# Antibody Fv variants against an anti-sigma factor antagonist

Target, an anti-sigma factor antagonist from Ectothiorhodospiraceae: MQVNEETIDGVLVVSPAGRLDSNTSPEFEAHLFQRMEEHPSLVIRFGDVDYISSAGLRVMLMTAKKVKQNGGRLVLCEIGDPIREVFEISGFLTILEVCDDPRGAVERVNA

Starting Fv: VH: QITLKESGPTLVKPTQTLTLTCTFSGFSLSEPEIAVSWIRQPPGKALEWLASIDFSDKKRYNPSLKSRLTVTKDTSKNQVVLTMTNMDPVDTATYYCARISFLVIDYWGQGTLVTVSS VL: DIQMTQSPSSLSTSVGDRVTITCRASQDISGILAWYQQKPGKAPKLLIYDADTLQSGVASRFSGSGSGTDFTFTISSLQPEDVATYFCQQSRGLPPTFGQGTKLEIK

This is the structural model for those sequences.
């Protein structure tokens, strides 16, 4: 699984690509948790994510809990329709903050 | 020990309203990954999902039955209640309550058979 | 609704045999599929979720595979205690839907 990063207005923006499944989720979780040691807030771009399993949902929940524990903010953006449907069915849109694009997500983190 | 148990009438007449209570223990409906659902199984037929309710009081219903179903919760009693209106003999089934964790139905109650007949 | 079609509807085979049950979805459900075992008079028991992930405490002779629309459940070596009905179930769409079941018996 490829993970790209950039910093926008002081905010770490993480861009995973491909599948968030039981095979890829442990590595992605480890990456996020390492980066959160120096970045209390995160933006995650889902534009290149084409699949999410219950393992991927667990990583999103654990990341959201850790960010809140650190006093930061997690915002997701660029969620395609297939991934949005999984979030809607799981009920995770009531606990995950979502925007359309990374600029708006960064603005929310810095607000 | 996660357990769920269904309670309510085992015999109802056509047109009556069915009310079933799920009492659960070993988990709380306060965790965001957790929901409680109702599923039924007519004798010798496939399971059919009916409804669910989560920690935030978000309710979901099977679209084909939505006008007949209401699901509510009482978190202080660890209970979820299903109401189904206008019962018909085709609604005769075993009714289960079950726990959903991260979209996975992982624990089921033992079920209660509800017969709809005159 | 997403239709789940299982094959075969019933199966009779010998202890030690490999058992294969298939499940086809009427549309792409990716891998958001579970397999359940149900014994007579009992509630279903979760065996496999996310198509291929074994639930904790479930014997390793059970396995699953597939993605998209075509899924397979396998018992590598049938045991006497495996006599049951097996169901697939998708959670990709609302409502979640179940296959009609496969009744497994021993000759």
């Amino acid at each position: 699984m490829q993970v790209n990063e950039e910093t926008i207005d002081g905010v770490l923006v993480v861009s995973p690509a491909g599948r968030l499944d039981s095979n890829t989720s442990p590595e992605f979780e480890a990456h996020l948790f390492q980066r959160m040691e120096e970045h209390p807030s995160l933006v995650i771009r889902f534009g290149d994510v084409d699949y999410i399993s219950s393992a991927g949902l667990r990583v999103m929940l654990m990341t959201a809990k850790k960010v809140k524990q650190n006093g930061g903010r997690l915002v997701l953006c660029e969620i395609g329709d297939p991934i949005r449907e999984v979030f809607e069915i799981s009920g995770f849109l009531t606990i995950l903050e979502v925007c359309d694009d990374p600029r708006g997500a960064v603005e929310r983190v810095n607000a | 020990q996660i357990t769920l148990k269904e309670s309510g009438p085992t015999l109802v007449k056509p047109t009556q309203t069915l009310t079933l209570t799920c009492t659960f223990s070993g988990f709380s409906l306060s965790e965001p990954e957790i929901a409680v659902s109702w599923i039924r199984q007519p004798p010798g037929k496939a399971l059919e999902w009916l409804a669910s309710i989560d920690f935030s009081d978000k309710k979901r219903y099977n679209p084909s039955l939505k006008s007949r179903l209401t699901v509510t919760k009482d978190t202080s009693k660890n209970q979820v209640v299903l109401t189904m209106t206008n019962m018909d003999p085709v609604d005769t089934a075993t009714y289960y309550c079950a726990r959903i964790s991260f979209l996975v139905i992982d624990y089921w109650g033992q079920g209660t058979l509800v017969t709809v007949s005159s | 609704d997403i239709q789940m079609t299982q094959s075969p509807s019933s199966l009779s085979t010998s202890v030690g045999d490999r058992v294969t049950i298939t499940c086809r979805a009427s549309q792409d459900i990716s891998g958001i599929l579970a397999w359940y075992q149900q014994k007579p008079g009992k509630a279903p028991k979760l065996l496999i979720y996310d198509a291929d992930t074994l639930q904790s405490g479930v014997a390793s002779r059970f396995s699953g595979s597939g993605s998209g629309t075509d899924f397979t459940f396998t018992i590598s070596s049938l045991q006497p205690e495996d006599v049951a009905t097996y169901f697939c179930q998708q959670s990709r769409g609302l409502p979640p839907t179940f296959g009609q079941g496969t009744k497994l018996e021993i000759k």

The site has a largely helical, hydrophobic core formed by target L57, L61, V86, I89, F92 and I95. Beside it runs a more polar stretch from target Y51 to S54, while target R58, E85 and E88 supply charge. Binder residues carry the prefix HC (heavy chain) or LC (light chain), and unprefixed residues belong to the target. Numbering is sequential along each chain.

In the starting design, HC F102 and HC L103 of CDR-H3 cover the core, and the light chain meets the polar stretch and the helix bearing V86. All structures and binding changes are computed predictions rather than measurements. Each trial edits the baseline, the best design so far, and is compared with it.

## The heavy-chain flank and the light-chain loops

Trial 1 combines P to Y at HC position 32 (CDR-H1) with R to K at HC position 60 (CDR-H2), and predicted affinity decreases. In the baseline, HC P32 rests against L61 and I95, while HC R60 lies along I89 and hydrogen-bonds to the E88 backbone. The variant cannot be placed reliably. Tyrosine adds bulk and lysine offers fewer hydrogen-bond donors, but their effects cannot be separated.

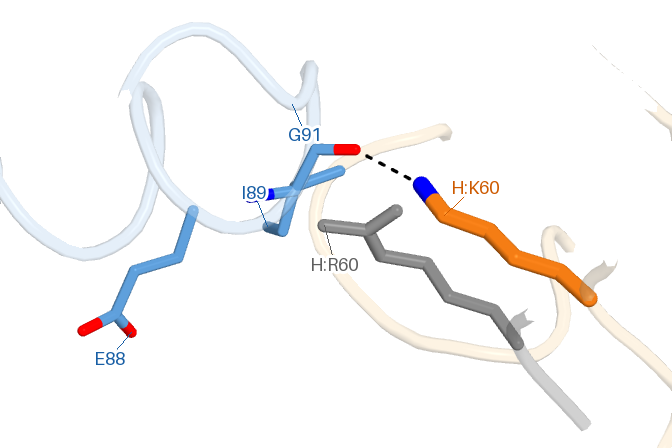
R to K at HC position 60 near target E88, I89 and G91, with the old side chain gray, the new one orange and target residues blue. Here and below, any dashes link polar atoms that lie close in one sampled model; the text goes by what most predictions agree on, which may be fewer bonds.

Trial 2 pairs I to L at LC position 32 (CDR-L1) with R to H at LC position 92 (CDR-L3). The pair is computed to be unfavorable. LC I32 originally touches V86, and LC R92 contacts P82 and V86, bonds to the P82 backbone and forms a salt bridge with E85. The variant docks differently, with LC L32 against F92 and LC H92 only grazing L57, I89 and S90. Histidine is shorter and mostly neutral, so the lost salt bridge may contribute.

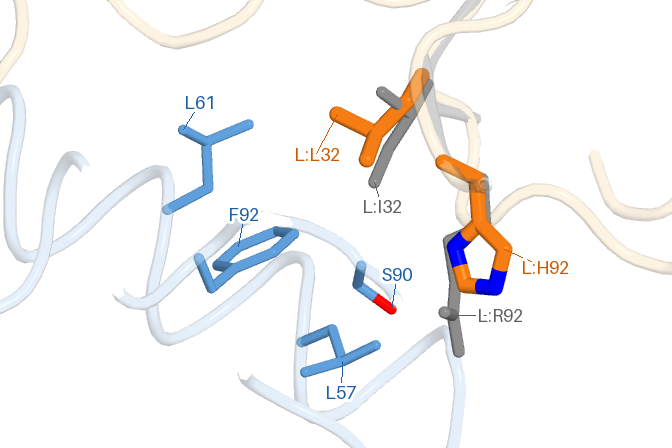
R to H at LC position 92 and I to L at LC position 32, with the old binder laid onto the new pose near target L57, L61, S90 and F92.

In trial 3, L to M at LC position 94 (CDR-L3) leaves predicted affinity about the same. LC L94 only brushes I89, and methionine finds no lasting contact, so little appears to be at stake in this exchange. The starting design remains the baseline.

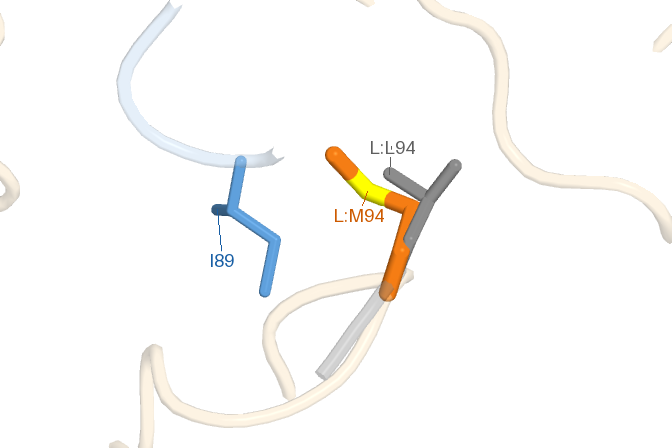
L to M at LC position 94, beside target I89.

Trial 4, D to T at LC position 50 (CDR-L2), is computed to be unfavorable. LC D50 sits against S53 and S54 and hydrogen-bonds to both the backbone and side chain of S54. With threonine the Fv adopts another pose, in which LC T50 meets R58 and L61. A single hydroxyl probably cannot reproduce the carboxylate's paired bonds.

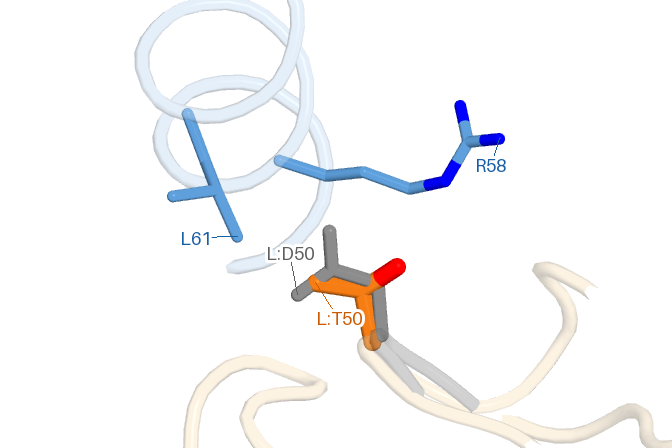
D to T at LC position 50, with the old binder laid onto the new pose near target R58 and L61.

Trial 5 changes I to Y at LC position 32, and predicted affinity increases sharply. Where isoleucine reaches only V86, tyrosine also lies against Y51 and I52 and hydrogen-bonds to the I52 backbone. Its ring and hydroxyl seem to suit a spot where nonpolar side chains border an accessible backbone. The gain comes despite the loss of the HC R60 contact with I89 and of two hydrogen bonds, LC G31 to Y51 and LC R92 to P82. This variant becomes the baseline.

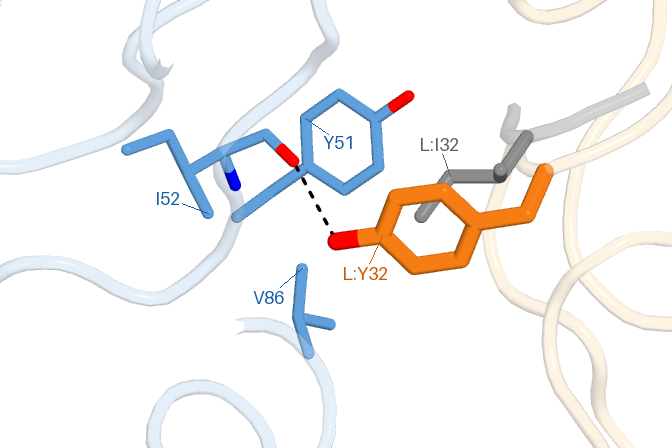
I to Y at LC position 32, with target Y51, I52 and V86.

Trial 6, D to F at LC position 50, is computed to be strongly unfavorable. Phenylalanine cannot make the aspartate's hydrogen bonds to S54, and its ring may crowd this polar stretch. No dependable pose emerges, so any new contacts are unknown.

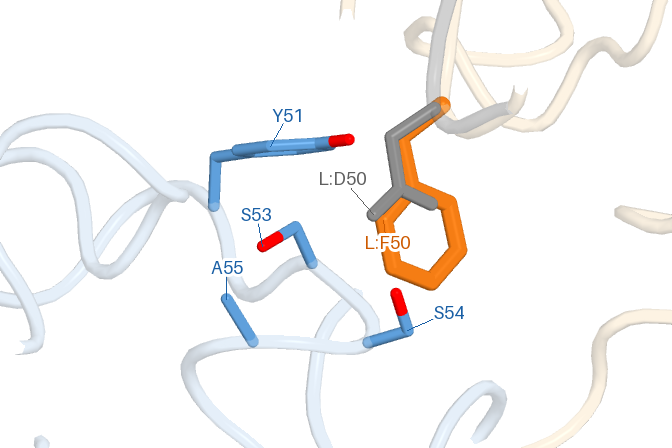
D to F at LC position 50, with the variant laid onto the earlier pose near target Y51, S53, S54 and A55.

With Y to V at LC position 32 in trial 7, predicted affinity decreases steeply. The variant's placement is uncertain, but valine has no hydroxyl for the I52 backbone and is probably too short to span Y51, I52 and V86. The baseline keeps LC Y32.

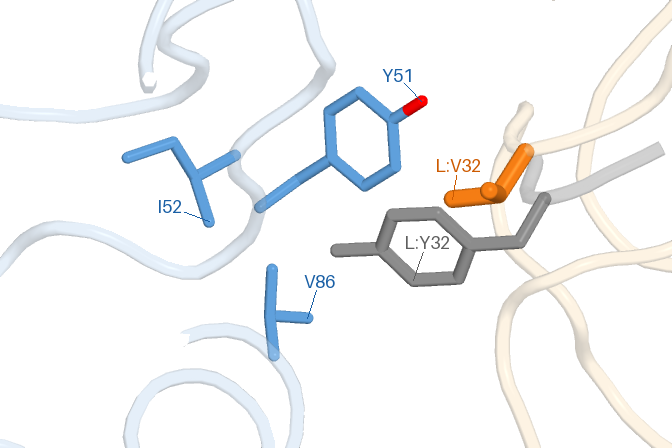
Y to V at LC position 32, with target Y51, I52 and V86.

## CDR-H3 and the light-chain contacts around target S54

Trial 8 edits CDR-H3 twice, F to N at HC position 102 and L to H at HC position 103, and is computed to be highly unfavorable. HC F102 covers S54, L57, R58, L61 and F92, whereas asparagine retains only S54 and L57, adding a bond to the S54 backbone. HC H103 keeps I89 and hydrogen-bonds to S90 but gives up the leucine's contact with L57. Elsewhere, HC E33 gains F92 and HC S56 gains T94. These additions apparently do not repay the lost coverage of the hydrophobic core.

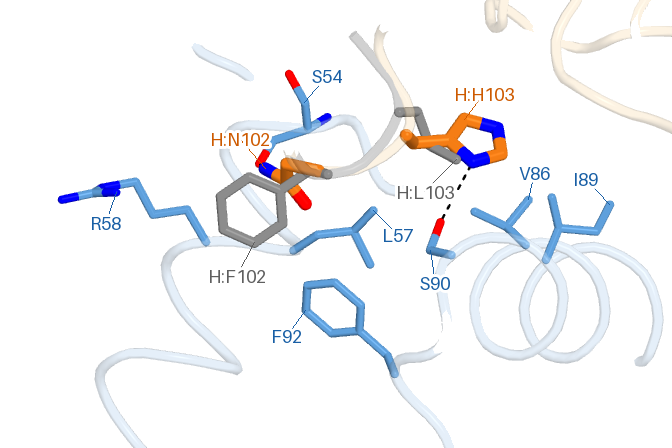
F to N at HC position 102 and L to H at HC position 103, among target S54, L57, R58, I89, S90 and F92.

In trial 9, Y to W at LC framework position 49 decreases predicted affinity sharply. The tyrosine hardly reaches S54, while tryptophan presses against it, and neighboring LC D50 gains a hydrogen bond to S53. These added contacts do not explain the decrease.

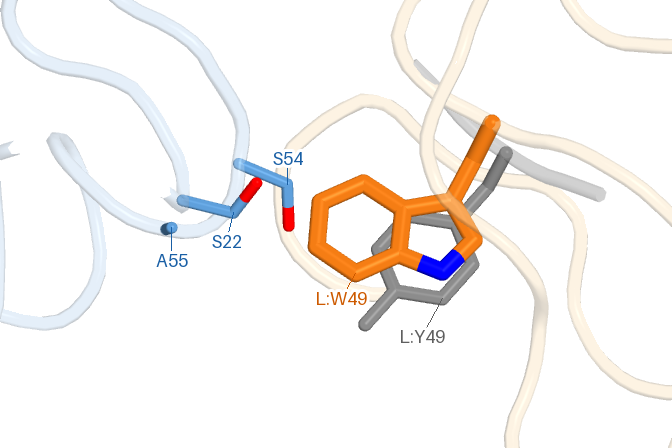
Y to W at LC position 49, near target S22, S54 and A55.

Trial 10 joins F to S at HC position 102 with G to N at LC position 31 (CDR-L1). Predicted affinity decreases by a large margin, and the complex cannot be modelled with confidence. A small polar serine would plausibly leave L57, L61 and F92 uncovered. However, LC G31 lies just within reach of Y51, and adding a side chain there may also carry a cost.

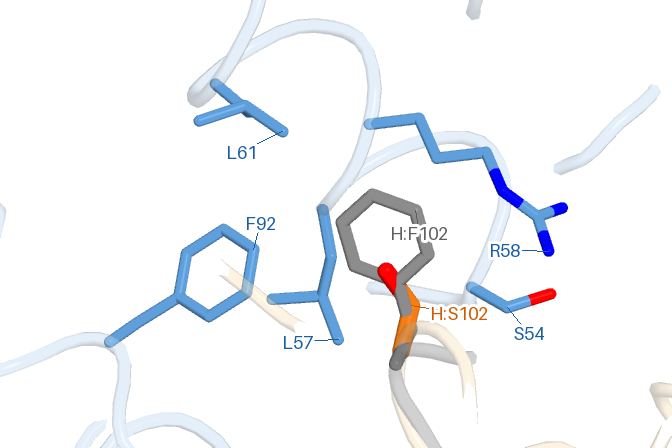
F to S at HC position 102, with target S54, L57, R58, L61 and F92.

Trial 11, L to G at HC position 103, is computed to be unfavorable. Leucine fills the space among L57, I89 and S90, while glycine keeps only a faint contact with S90. Lost nonpolar packing is the likely cause, perhaps together with a more flexible loop.

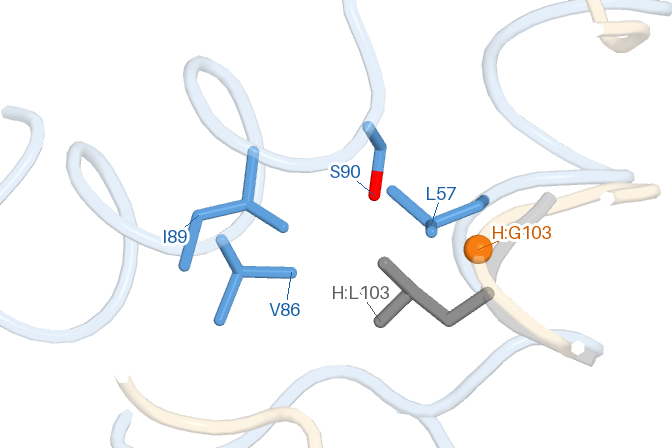
L to G at HC position 103, with target L57, V86, I89 and S90.

After F to L at HC position 102 in trial 12, predicted affinity is essentially unchanged. Leucine holds L57, R58 and F92 but releases S54 and L61. Meanwhile, HC S101 gains a hydrogen bond to R58 and HC R60 returns to I89. The position seems to need hydrophobic bulk more than an aromatic ring. The baseline retains HC F102.

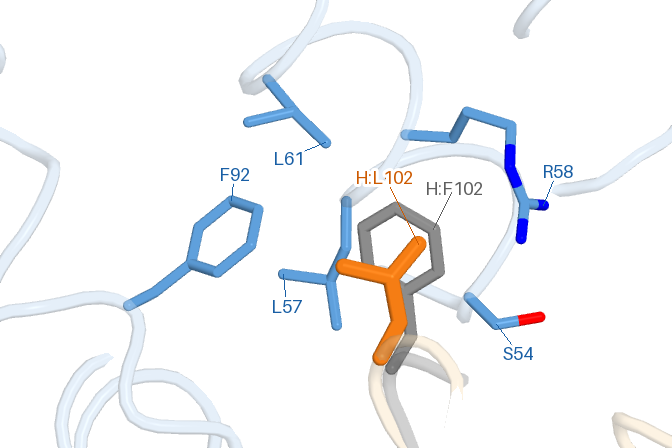
F to L at HC position 102, with target S54, L57, R58, L61 and F92.

Trial 13 changes D to N at LC position 50 and is computed to be strongly unfavorable. Asparagine still hydrogen-bonds to the S54 side chain, but the backbone bond and the S53 contact disappear. Because the two residues are nearly the same size, this suggests that the carboxylate itself matters, with its charge and two acceptor oxygens. The threonine and phenylalanine results fit that reading.

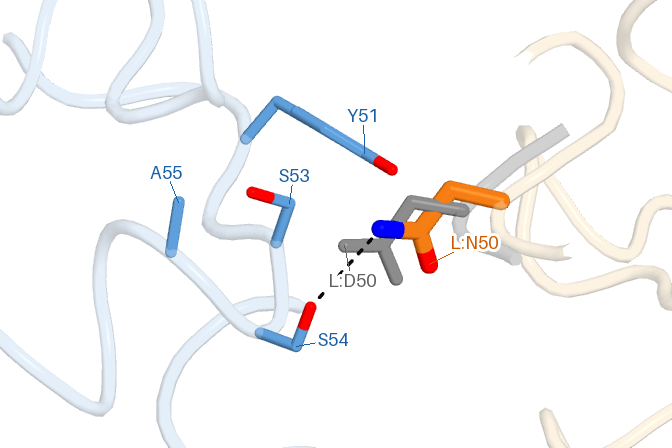
D to N at LC position 50, near target Y51, S53, S54 and A55.

## The loops surrounding the hydrophobic core

In trial 14, S to V at LC position 30 (CDR-L1) decreases predicted affinity. Both residues lie against Y51, so the contacts offer no clear explanation. A small hydroxyl side chain may simply suit this edge better than a branched nonpolar one.

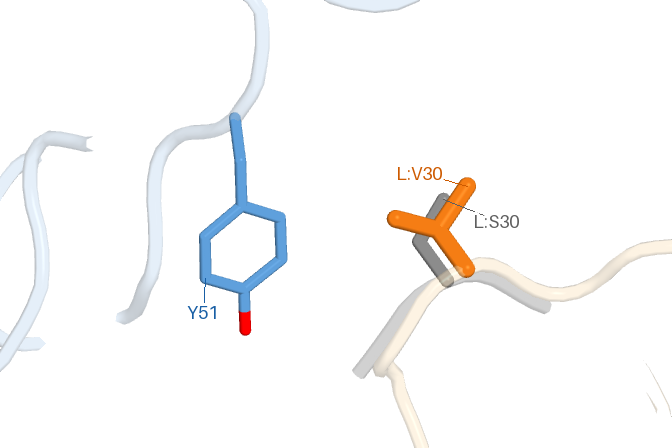
S to V at LC position 30, beside target Y51.

Trial 15 combines Y to G at LC position 32 with G to L at LC position 93 (CDR-L3), and the pair is computed to be roughly neutral. LC G32 keeps only a trace of the Y51 contact, losing I52 and V86. LC L93 skims E85 as well as the I89 that glycine already grazed. HC R60 and LC L94 now settle against I89, while LC R92 loses its packing with E85. Closer contact around I89 may offset the missing tyrosine, although neither edit is tested alone. Neither is carried forward.

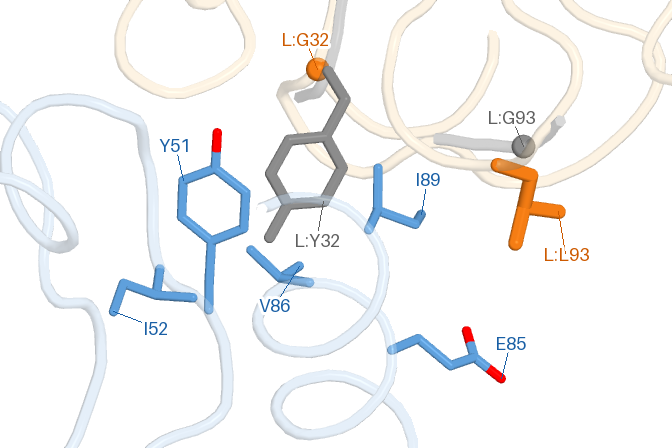
Y to G at LC position 32 and G to L at LC position 93, with target Y51, I52, E85, V86 and I89.

Trial 16, E to G at HC position 33 (CDR-H1), is computed to be favorable. The glutamate lies against L61, whereas glycine only just reaches F92. CDR-H2 gains contacts, HC F55 with G91, HC S56 with T94 and HC R60 with I89, although HC P32 leaves I95. Removing a charged side chain from a hydrophobic surface plausibly lets the neighboring loop sit closer. The edit enters the baseline.

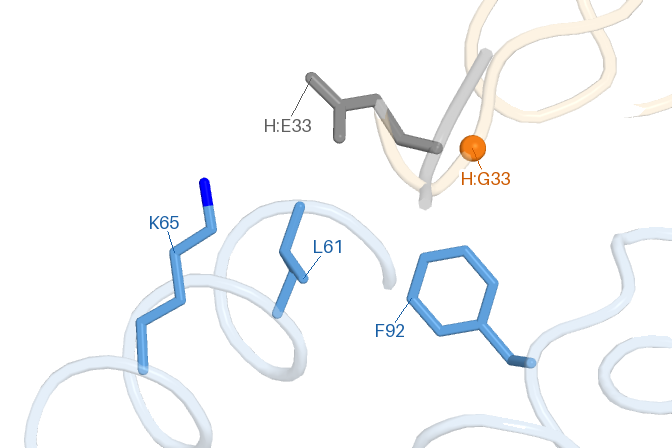
E to G at HC position 33, near target L61, K65 and F92.

Trial 17 pairs D to K at HC position 54 (CDR-H2) with Y to P at LC position 32, and predicted affinity decreases greatly. HC D54 scarcely meets G91, while lysine contacts I89 and S90 and bonds to the I89 backbone. Proline keeps only a glancing contact with Y51 in place of the tyrosine's network. LC T53 gains packing with S22, but two of this baseline's hydrogen bonds vanish, HC R60 to the I89 backbone and LC G31 to Y51. Proline may distort CDR-L1, and lysine may compete with HC R60, so the loss cannot be assigned to one edit.

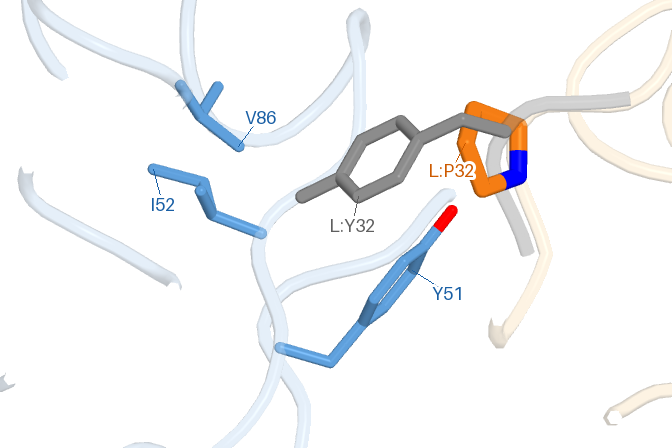
Y to P at LC position 32, with target Y51, I52 and V86.

Trial 18 pairs T to N at LC position 53 (CDR-L2) with P to F at LC position 96 (CDR-L3), and predicted affinity increases. Asparagine preserves the threonine's hydrogen bond to S22. Proline has no stable target contact, whereas phenylalanine reaches I89. Further burial of I89 is a plausible reason for the gain, but the edits are not separated. Both are carried forward.

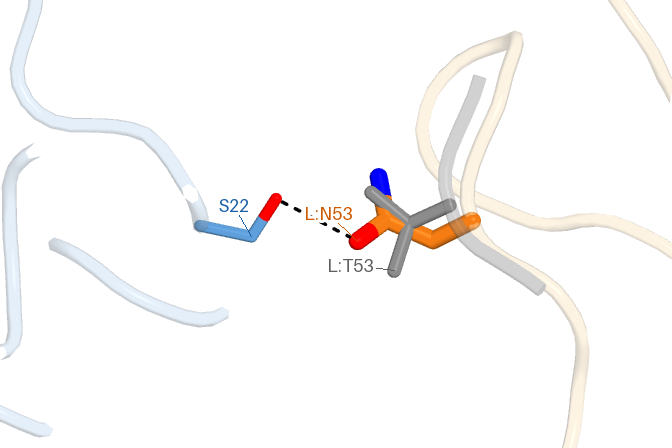
T to N at LC position 53, beside target S22.

## The assembled interface

The best design is the trial 18 variant, which differs from the start by HC G33, LC Y32, LC N53 and LC F96. Its predicted affinity is far higher than that of the starting Fv, and its interface is modelled with confidence.

Final Fv: VH: QITLKESGPTLVKPTQTLTLTCTFSGFSLSEPGIAVSWIRQPPGKALEWLASIDFSDKKRYNPSLKSRLTVTKDTSKNQVVLTMTNMDPVDTATYYCARISFLVIDYWGQGTLVTVSS VL: DIQMTQSPSSLSTSVGDRVTITCRASQDISGYLAWYQQKPGKAPKLLIYDADNLQSGVASRFSGSGSGTDFTFTISSLQPEDVATYFCQQSRGLPFTFGQGTKLEIK

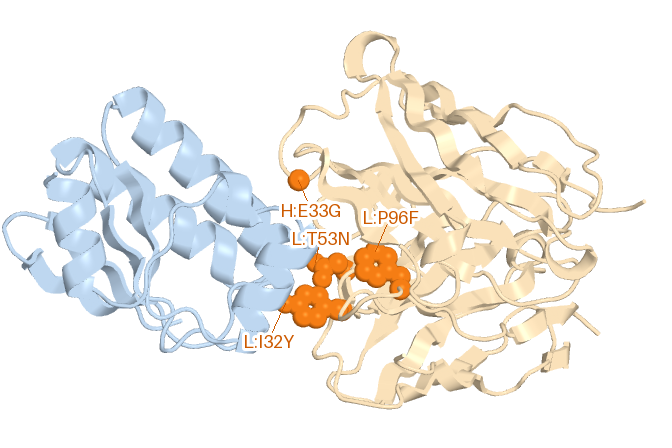
The whole final complex, with the target pale blue, the binder pale orange and side chains that differ from the start as orange spheres.

At the core, the predictions favor sizable hydrophobic side chains: phenylalanine or leucine at HC position 102 over L57 and F92, and leucine at HC position 103 between L57 and I89. They also favor glycine over glutamate at HC position 33, and the pairing of LC N53 with LC F96, whose ring joins HC R60 and LC L94 around I89.

Along the polar stretch, the predictions favor side chains that hydrogen-bond to the target backbone. Aspartate at LC position 50 does this at S54 and outranks every replacement tried. Tyrosine at LC position 32 does it at I52 while bridging Y51 and V86, although glycine there is tolerated when accompanied by LC L93.

The computed results argue against polar or very small residues at HC positions 102 and 103, tryptophan at LC position 49 and valine at LC positions 30 or 32. Keeping HC R60 for its backbone bonds and LC R92 for its salt bridge with E85 is also prudent, though each is replaced only in a paired edit.